Substitutions in a minibinder against a head-tail adaptor protein

The target is a head-tail adaptor protein from Bacillota, possibly a single domain of it: MLEVAHLFKPSTLIFNTIIHIQNRKQTIVNGAPDIDYVDADPALDYCNWKGRGGTESIQAGSLIVYDTAELTMWYRPDISERDRVLLNDDPSKVYEIINIENVEMRNQYMILKVQRVVNA

The starting binder has 66 residues: NNEEEEKQERRKEMAEQLEVHYEIVEEELKKTESEKERKELEISRKLIKILYRAVMEKIEEAEAQQ

Backbone model:
């Protein structure tokens, strides 16, 4: 049965997952690009985390398994695509931000699509 | 320096937002009739308190070094 609800309030999403945010920094080392990740400030935040399940892709004859999720969190201007988040502040659960749906209105939220490679 | 001032400003903005969101969660807890939703809101409230304390400690540390 389809629910007919045209008013979506932020309070209907419950933000109960902690994340650790790291910004991607590219520098030049010995004439070549080098990628590093530094903590955002503030480094910790909280969100609604909706897992999308594993997805599979075949690249060059190899099976690649992705773990993907959609995060909803309160807006902050210091997060960009290619930055990363650690689920539950767990360094074994590092996700890359692949897309940000950003609504730049005061006291609004943003939607992040994140992924990591599981079988690499 | 301007970089440290920008960090402090972001911290203070986050603290203010957490205060607002804490009140929103408190109001939702008064309304909820679902035990599942209540437990999830209680987790959210706890996280807001943890984050608020962490960011306030950073604010106070930076101000103490002036």
């Amino acid at each position: 049965m389809l629910e007919v609800a045209h008013l979506f309030k932020p309070s209907t999403l419950i933000f109960n997952t902690i994340i650790h945010i790291q910004n991607r920094k590219q520098t030049i080392v010995n004439g070549a690009p080098d990628i590093d990740y530094v903590d955002a400030d503030p480094a910790l935040d909280y969100c609604n985390w909706k897992g999308r399940g594993g997805t599979e892709s075949i690249q060059a004859g190899s099976l690649i398994v992705y773990d993907t999720a959609e995060l909803t969190m309160w807006y902050r201007p210091d997060i960009s695509e290619r930055d990363r988040v650690l689920l539950n502040d767990d360094p074994s659960k590092v996700y890359e931000i692949i897309n940000i749906e950003n609504v730049e209105m005061r006291n609004q939220y943003m939607i992040l699509k994140v992924q990591r490679v599981v079988n690499a | 320096n301007n970089e440290e001032e920008e960090k402090q400003e972001r911290r203070k903005e986050m603290a203010e937002q957490l205060e607002v969101h804490y009140e929103i969660v408190e109001e939702e807890l008064k309304k909820t009739e679902s035990e599942k939703e209540r437990k999830e809101l209680e987790i959210s409230r706890k996280l807001i308190k943890i984050l608020y304390r962490a960011v306030m400690e950073k604010i106070e540390e930076a101000e103490a070094q002036q």

The site comprises target strand residues I18, L44, D45, Y46 and W74 and loop residues K9, L13, I14, F15, N16, D41, P42 and Y75. The binder meets it with two helices. All structures and outcomes here are computed predictions, not laboratory measurements. Each design makes substitutions in the reference, the best binder so far, and is compared with it.

Design 1. What do R11K in helix 1 and E40V in helix 2 do?

Prediction: The pair is predicted to be severely damaging. In the reference, R11 forms a salt bridge with target D41, and E40 rests against target I14. Lysine keeps the charge but may not reproduce arginine's geometry. The design has no reliable pose, so the cause is uncertain.

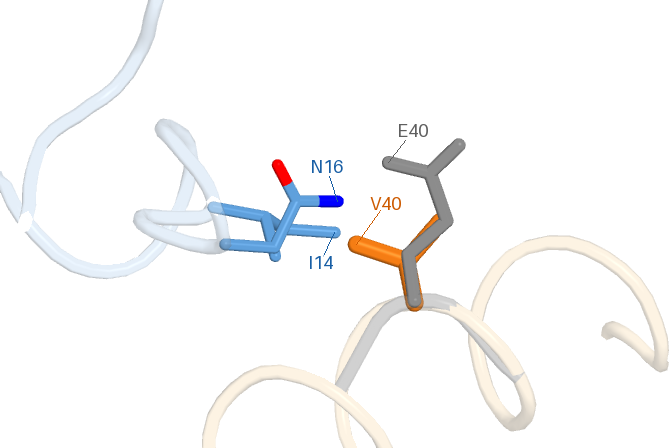
E40V laid onto the reference pose near target I14 and N16, with the old side chain gray, the new one orange and target residues blue. Dashes in these pictures mark polar contacts in a single prediction; the text follows the consensus of the predictions, so the two can differ.

Design 2. How does the binder respond to E40P and I48V, both in helix 2?

Prediction: Affinity is expected to fall sharply. V48 still meets target Y46, but P40 only grazes target I14 and N16. Proline may disturb the helix, and new helix 1 contacts with target F15, Y46 and W74 apparently cannot compensate.

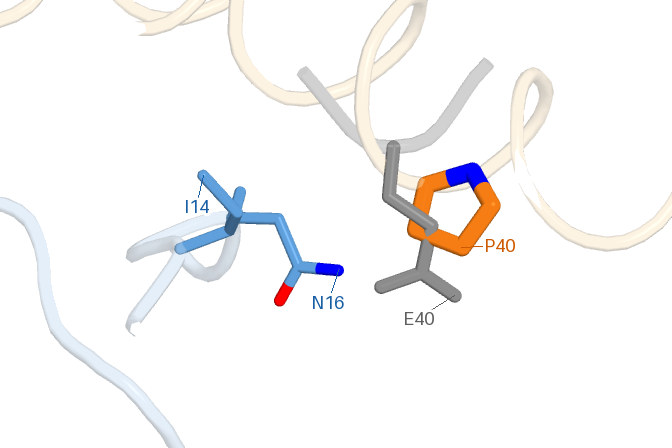
E40P beside target I14 and N16.

Design 3. What follows from Q17R and L51G?

Prediction: These substitutions are predicted to be very damaging, leaving no dependable pose. Q17 hardly reaches target Y75, whereas L51 lies across target L44, D45 and Y46. Glycine removes that side chain and favors helices poorly, making it the likelier cause.

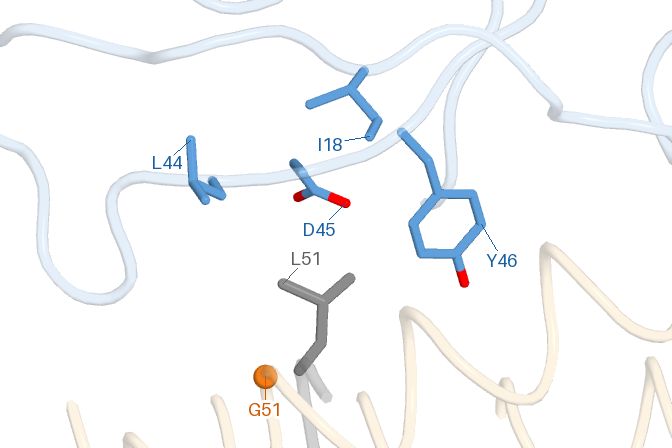
L51G with target I18, L44, D45 and Y46.

Design 4. What about R11E with L18Q, both in helix 1?

Prediction: A large reduction in affinity is expected. Glutamate would replace R11's attraction to target D41 with repulsion, and glutamine would put a polar group where L18 covers target Y46. Both explanations are tentative, since the model settles on no pose.

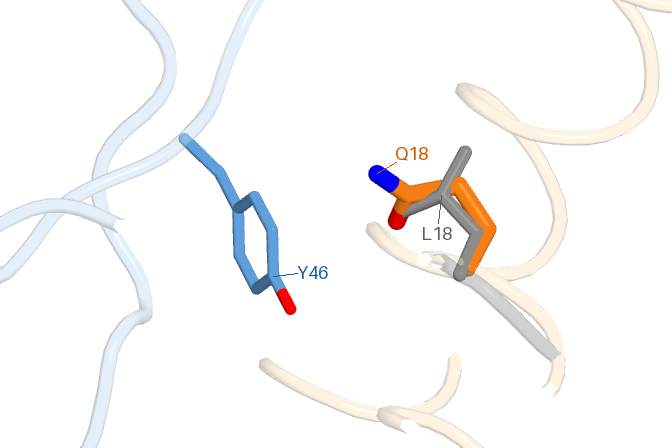
L18Q laid onto the reference pose beside target Y46.

Design 5. How do M14F and I24M fare in helix 1?

Prediction: Together they are predicted to be advantageous. F14 keeps methionine's contacts with target P42 and D45. M24 reaches target W74, where I24 has no lasting contact, plausibly because methionine is longer and more flexible. Binder K7 loses target D41. This design becomes the reference.

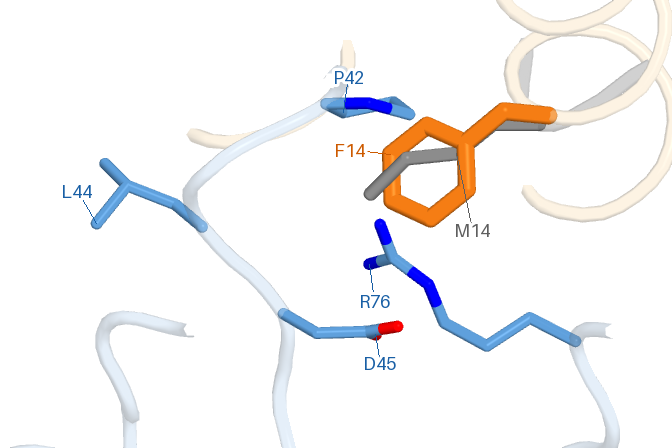
M14F with target P42, L44, D45 and R76.

Design 6. What is the effect of H21F and E28L?

Prediction: They are expected to reduce affinity greatly, and no trustworthy pose emerges. H21 both lies against target W74 and hydrogen bonds to it, a bond phenylalanine cannot make. E28 only brushes target S11, so the lost bond is the more obvious suspect.

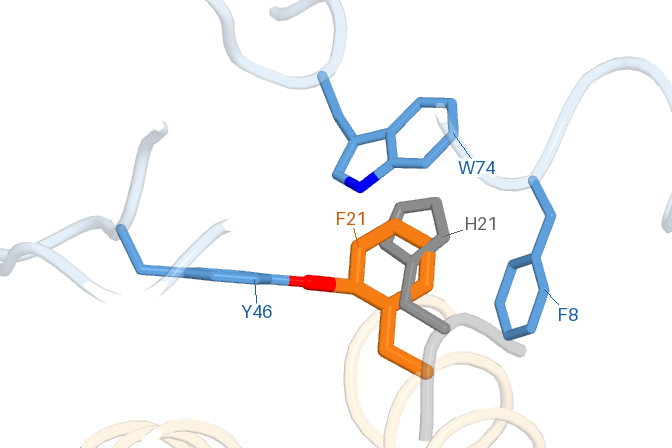
H21F among target F8, Y46 and W74.

Design 7. What happens with E40D, I43V and L51F in helix 2?

Prediction: The trio is predicted to be damaging. D40 keeps target I14 and adds a hydrogen bond to target N16 through its backbone. V43 still meets that asparagine, and F51 keeps leucine's partners. Although binder L47 loses target T17, other contacts are gained, so the interface offers no clear explanation.

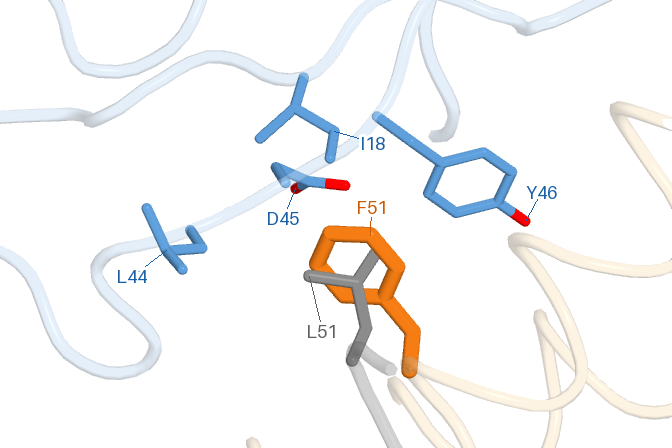
L51F against target I18, L44, D45 and Y46.

Design 8. How do R10N, F14I and I43T compare with the reference?

Prediction: Lower affinity is expected. N10 hydrogen bonds to the backbone of target D41, which R10 only skims here, and T43 keeps target N16. However, I14 in the binder retains target P42 without D45, suggesting that a short, branched side chain covers this patch poorly.

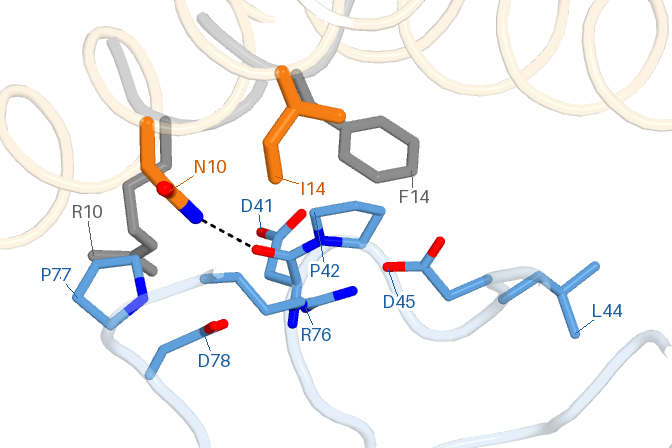
F14I and R10N near target D41, P42, L44, D45 and R76 to D78.

Design 9. What do M24Y and I43A bring?

Prediction: This combination is predicted to be damaging. Y24 leaves target W74 for L7 and K9, and the small A43 scarcely reaches target N16. Either change could outweigh a new hydrogen bond from binder H21 to target Y46.

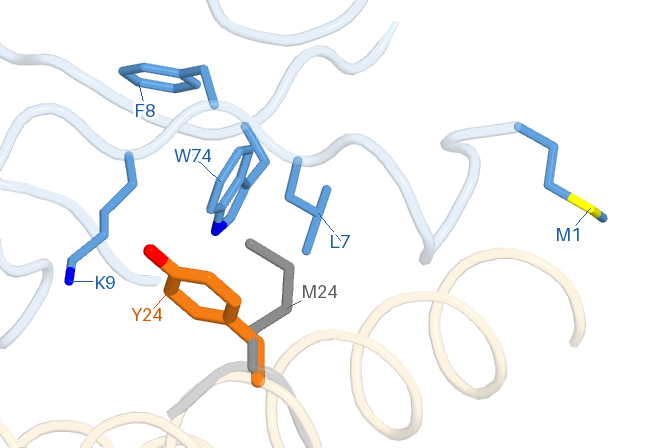
M24Y with target M1, L7, F8, K9 and W74.

Design 10. What results from F14E and M24F?

Prediction: Expected affinity drops steeply. E14 still touches target P42 but brings a negative charge close to target D45, probably causing repulsion. F24, like Y24, leaves target W74, this time for V4 and L7, and the binder shifts position.

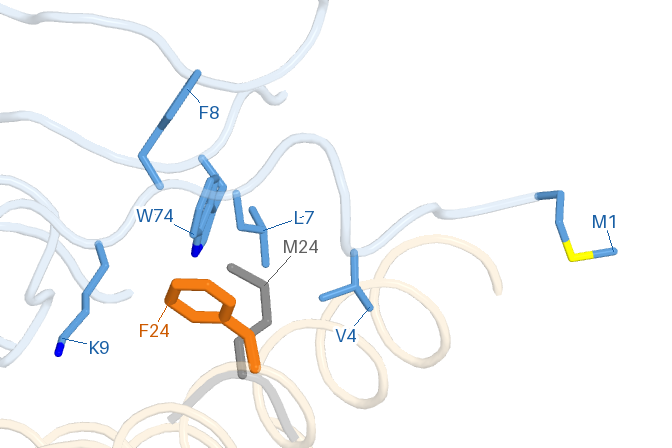
M24F with target M1, V4, L7, F8, K9 and W74.

Design 11. What do E40G, S44T and L47V do in helix 2?

Prediction: The three are expected to enhance affinity. T44 preserves serine's hydrogen bond to the backbone of target F15 and adds packing against target F15 and Y46, probably through its extra methyl group. V47 keeps target N16 and trades T17 for I18 and Y46. G40 largely gives up target I14, while binder H21 gains a hydrogen bond to target Y46. Better coverage of that tyrosine may explain the gain, though no substitution is isolated. This design is the new reference.

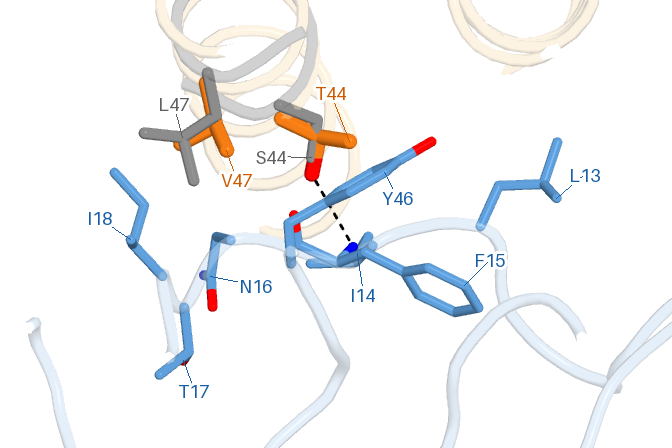
L47V and S44T against target L13 to I18 and Y46.

Design 12. What comes of N2P, F14M and G40E?

Prediction: They are predicted to be tolerated, with little change, and the reference stays. Position 2 makes no steady contact either way. M14 covers target P42 and D45 as F14 does, and E40 regains target I14. Binder R10 gains a salt bridge with target D78, while M24 loses target K9 and W74. Neither F14 nor G40 appears essential.

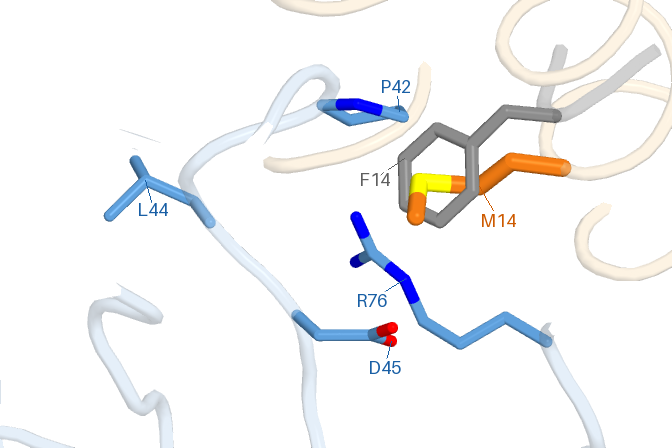
F14M with target P42, L44, D45 and R76.

Design 13. How do R11F and L18F fare?

Prediction: Affinity is expected to decrease. F11 lies against target D41 and P42 but cannot form the salt bridge. F18 keeps target Y46, yet binder T44 loses it, and F14 exchanges target D45 for R76. Added aromatic bulk seems a poor trade for the charge pair.

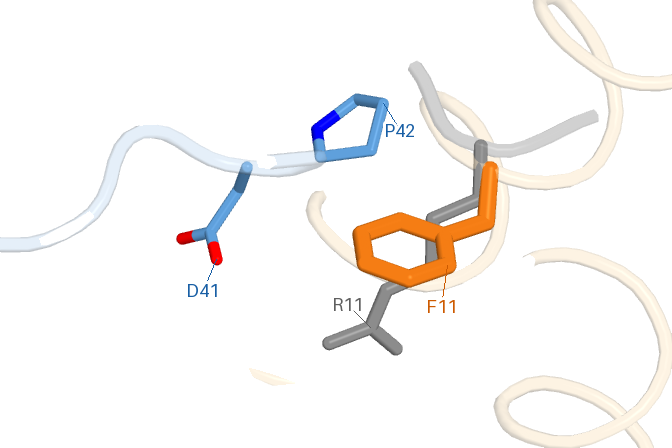
R11F beside target D41 and P42.

Design 14. What is the outcome of R10K and I48Q?

Prediction: The pair is predicted to be tolerated, without displacing the reference. K10 drops arginine's hydrogen bond to the backbone of target D41. Q48 keeps isoleucine's packing on target Y46 and adds a hydrogen bond to it, as binder H21 loses its own. These changes may offset one another.

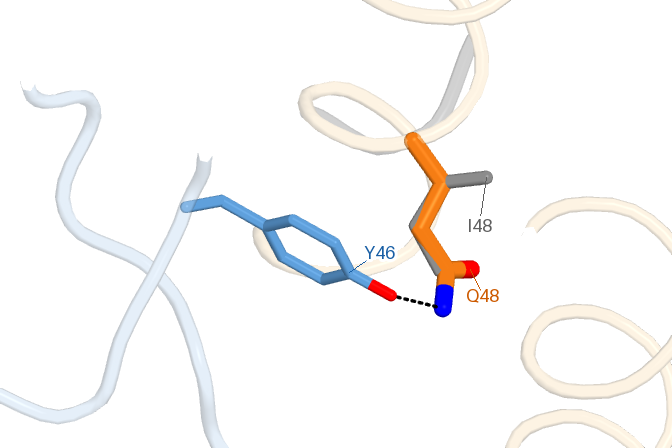
I48Q beside target Y46.

Design 15. What happens with M24L and L51E?

Prediction: These are predicted to be highly damaging. L24 keeps target L13 but exchanges K9 and W74 for F8. E51 abandons target L44 and D45 and only grazes Y46 and W74, plausibly because a carboxylate suits neither the leucine nor the aspartate. The binder shifts, and F14 loses target P42.

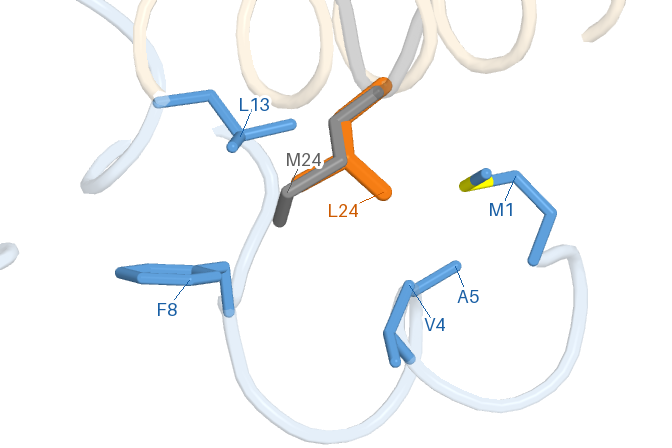
M24L near target M1, V4, A5, F8 and L13, with the old binder laid onto the new pose.

Design 16. What do R11N and E28L do?

Prediction: They are expected to reduce affinity substantially. Short, neutral N11 loses the salt bridge to target D41 and only brushes P42. L28 meets target L13 as E28 does, while binder M24 loses target K9. The missing salt bridge is a plausible cause, though E28L also appears in the unfavorable design 6.

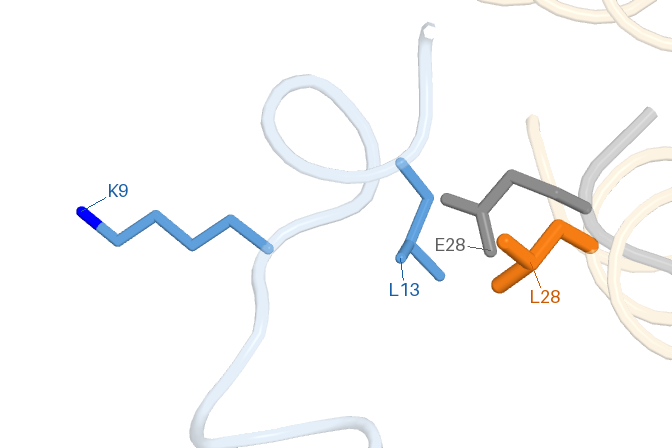
E28L with target K9 and L13.

The best binder overall is design 11, which carries M14F, I24M, E40G, S44T and L47V and is predicted to bind better than the start: NNEEEEKQERRKEFAEQLEVHYEMVEEELKKTESEKERKGLEITRKVIKILYRAVMEKIEEAEAQQ

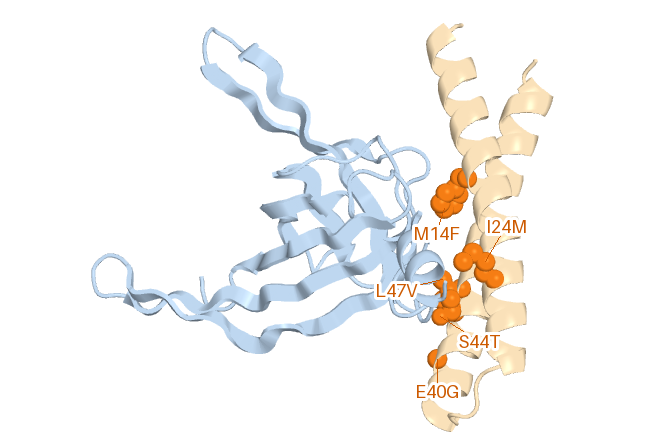
The final complex, with the target pale blue, the binder pale orange and side chains that differ from the start as orange spheres.

For this target, the predictions favor surrounding its Y46 with binder L18, H21, T44, V47, I48 and L51. Most supply moderately sized nonpolar surfaces, while H21 hydrogen bonds to the tyrosine and T44 to the backbone of target F15. Around this center they favor arginine at 11 for target D41, phenylalanine or methionine at 14 for target P42 and D45, flexible methionine at 24 for target K9, L13 and W74, and isoleucine at 43 for target N16. There appears to be room for lysine at 10, glycine or glutamate at 40, and glutamine at 48.

The predictions argue against replacing R11, H21 or L51, against acidic side chains near target D41 and D45, and against aromatic rings at 24 or proline at 40. Because every design combines substitutions, these preferences remain inferences.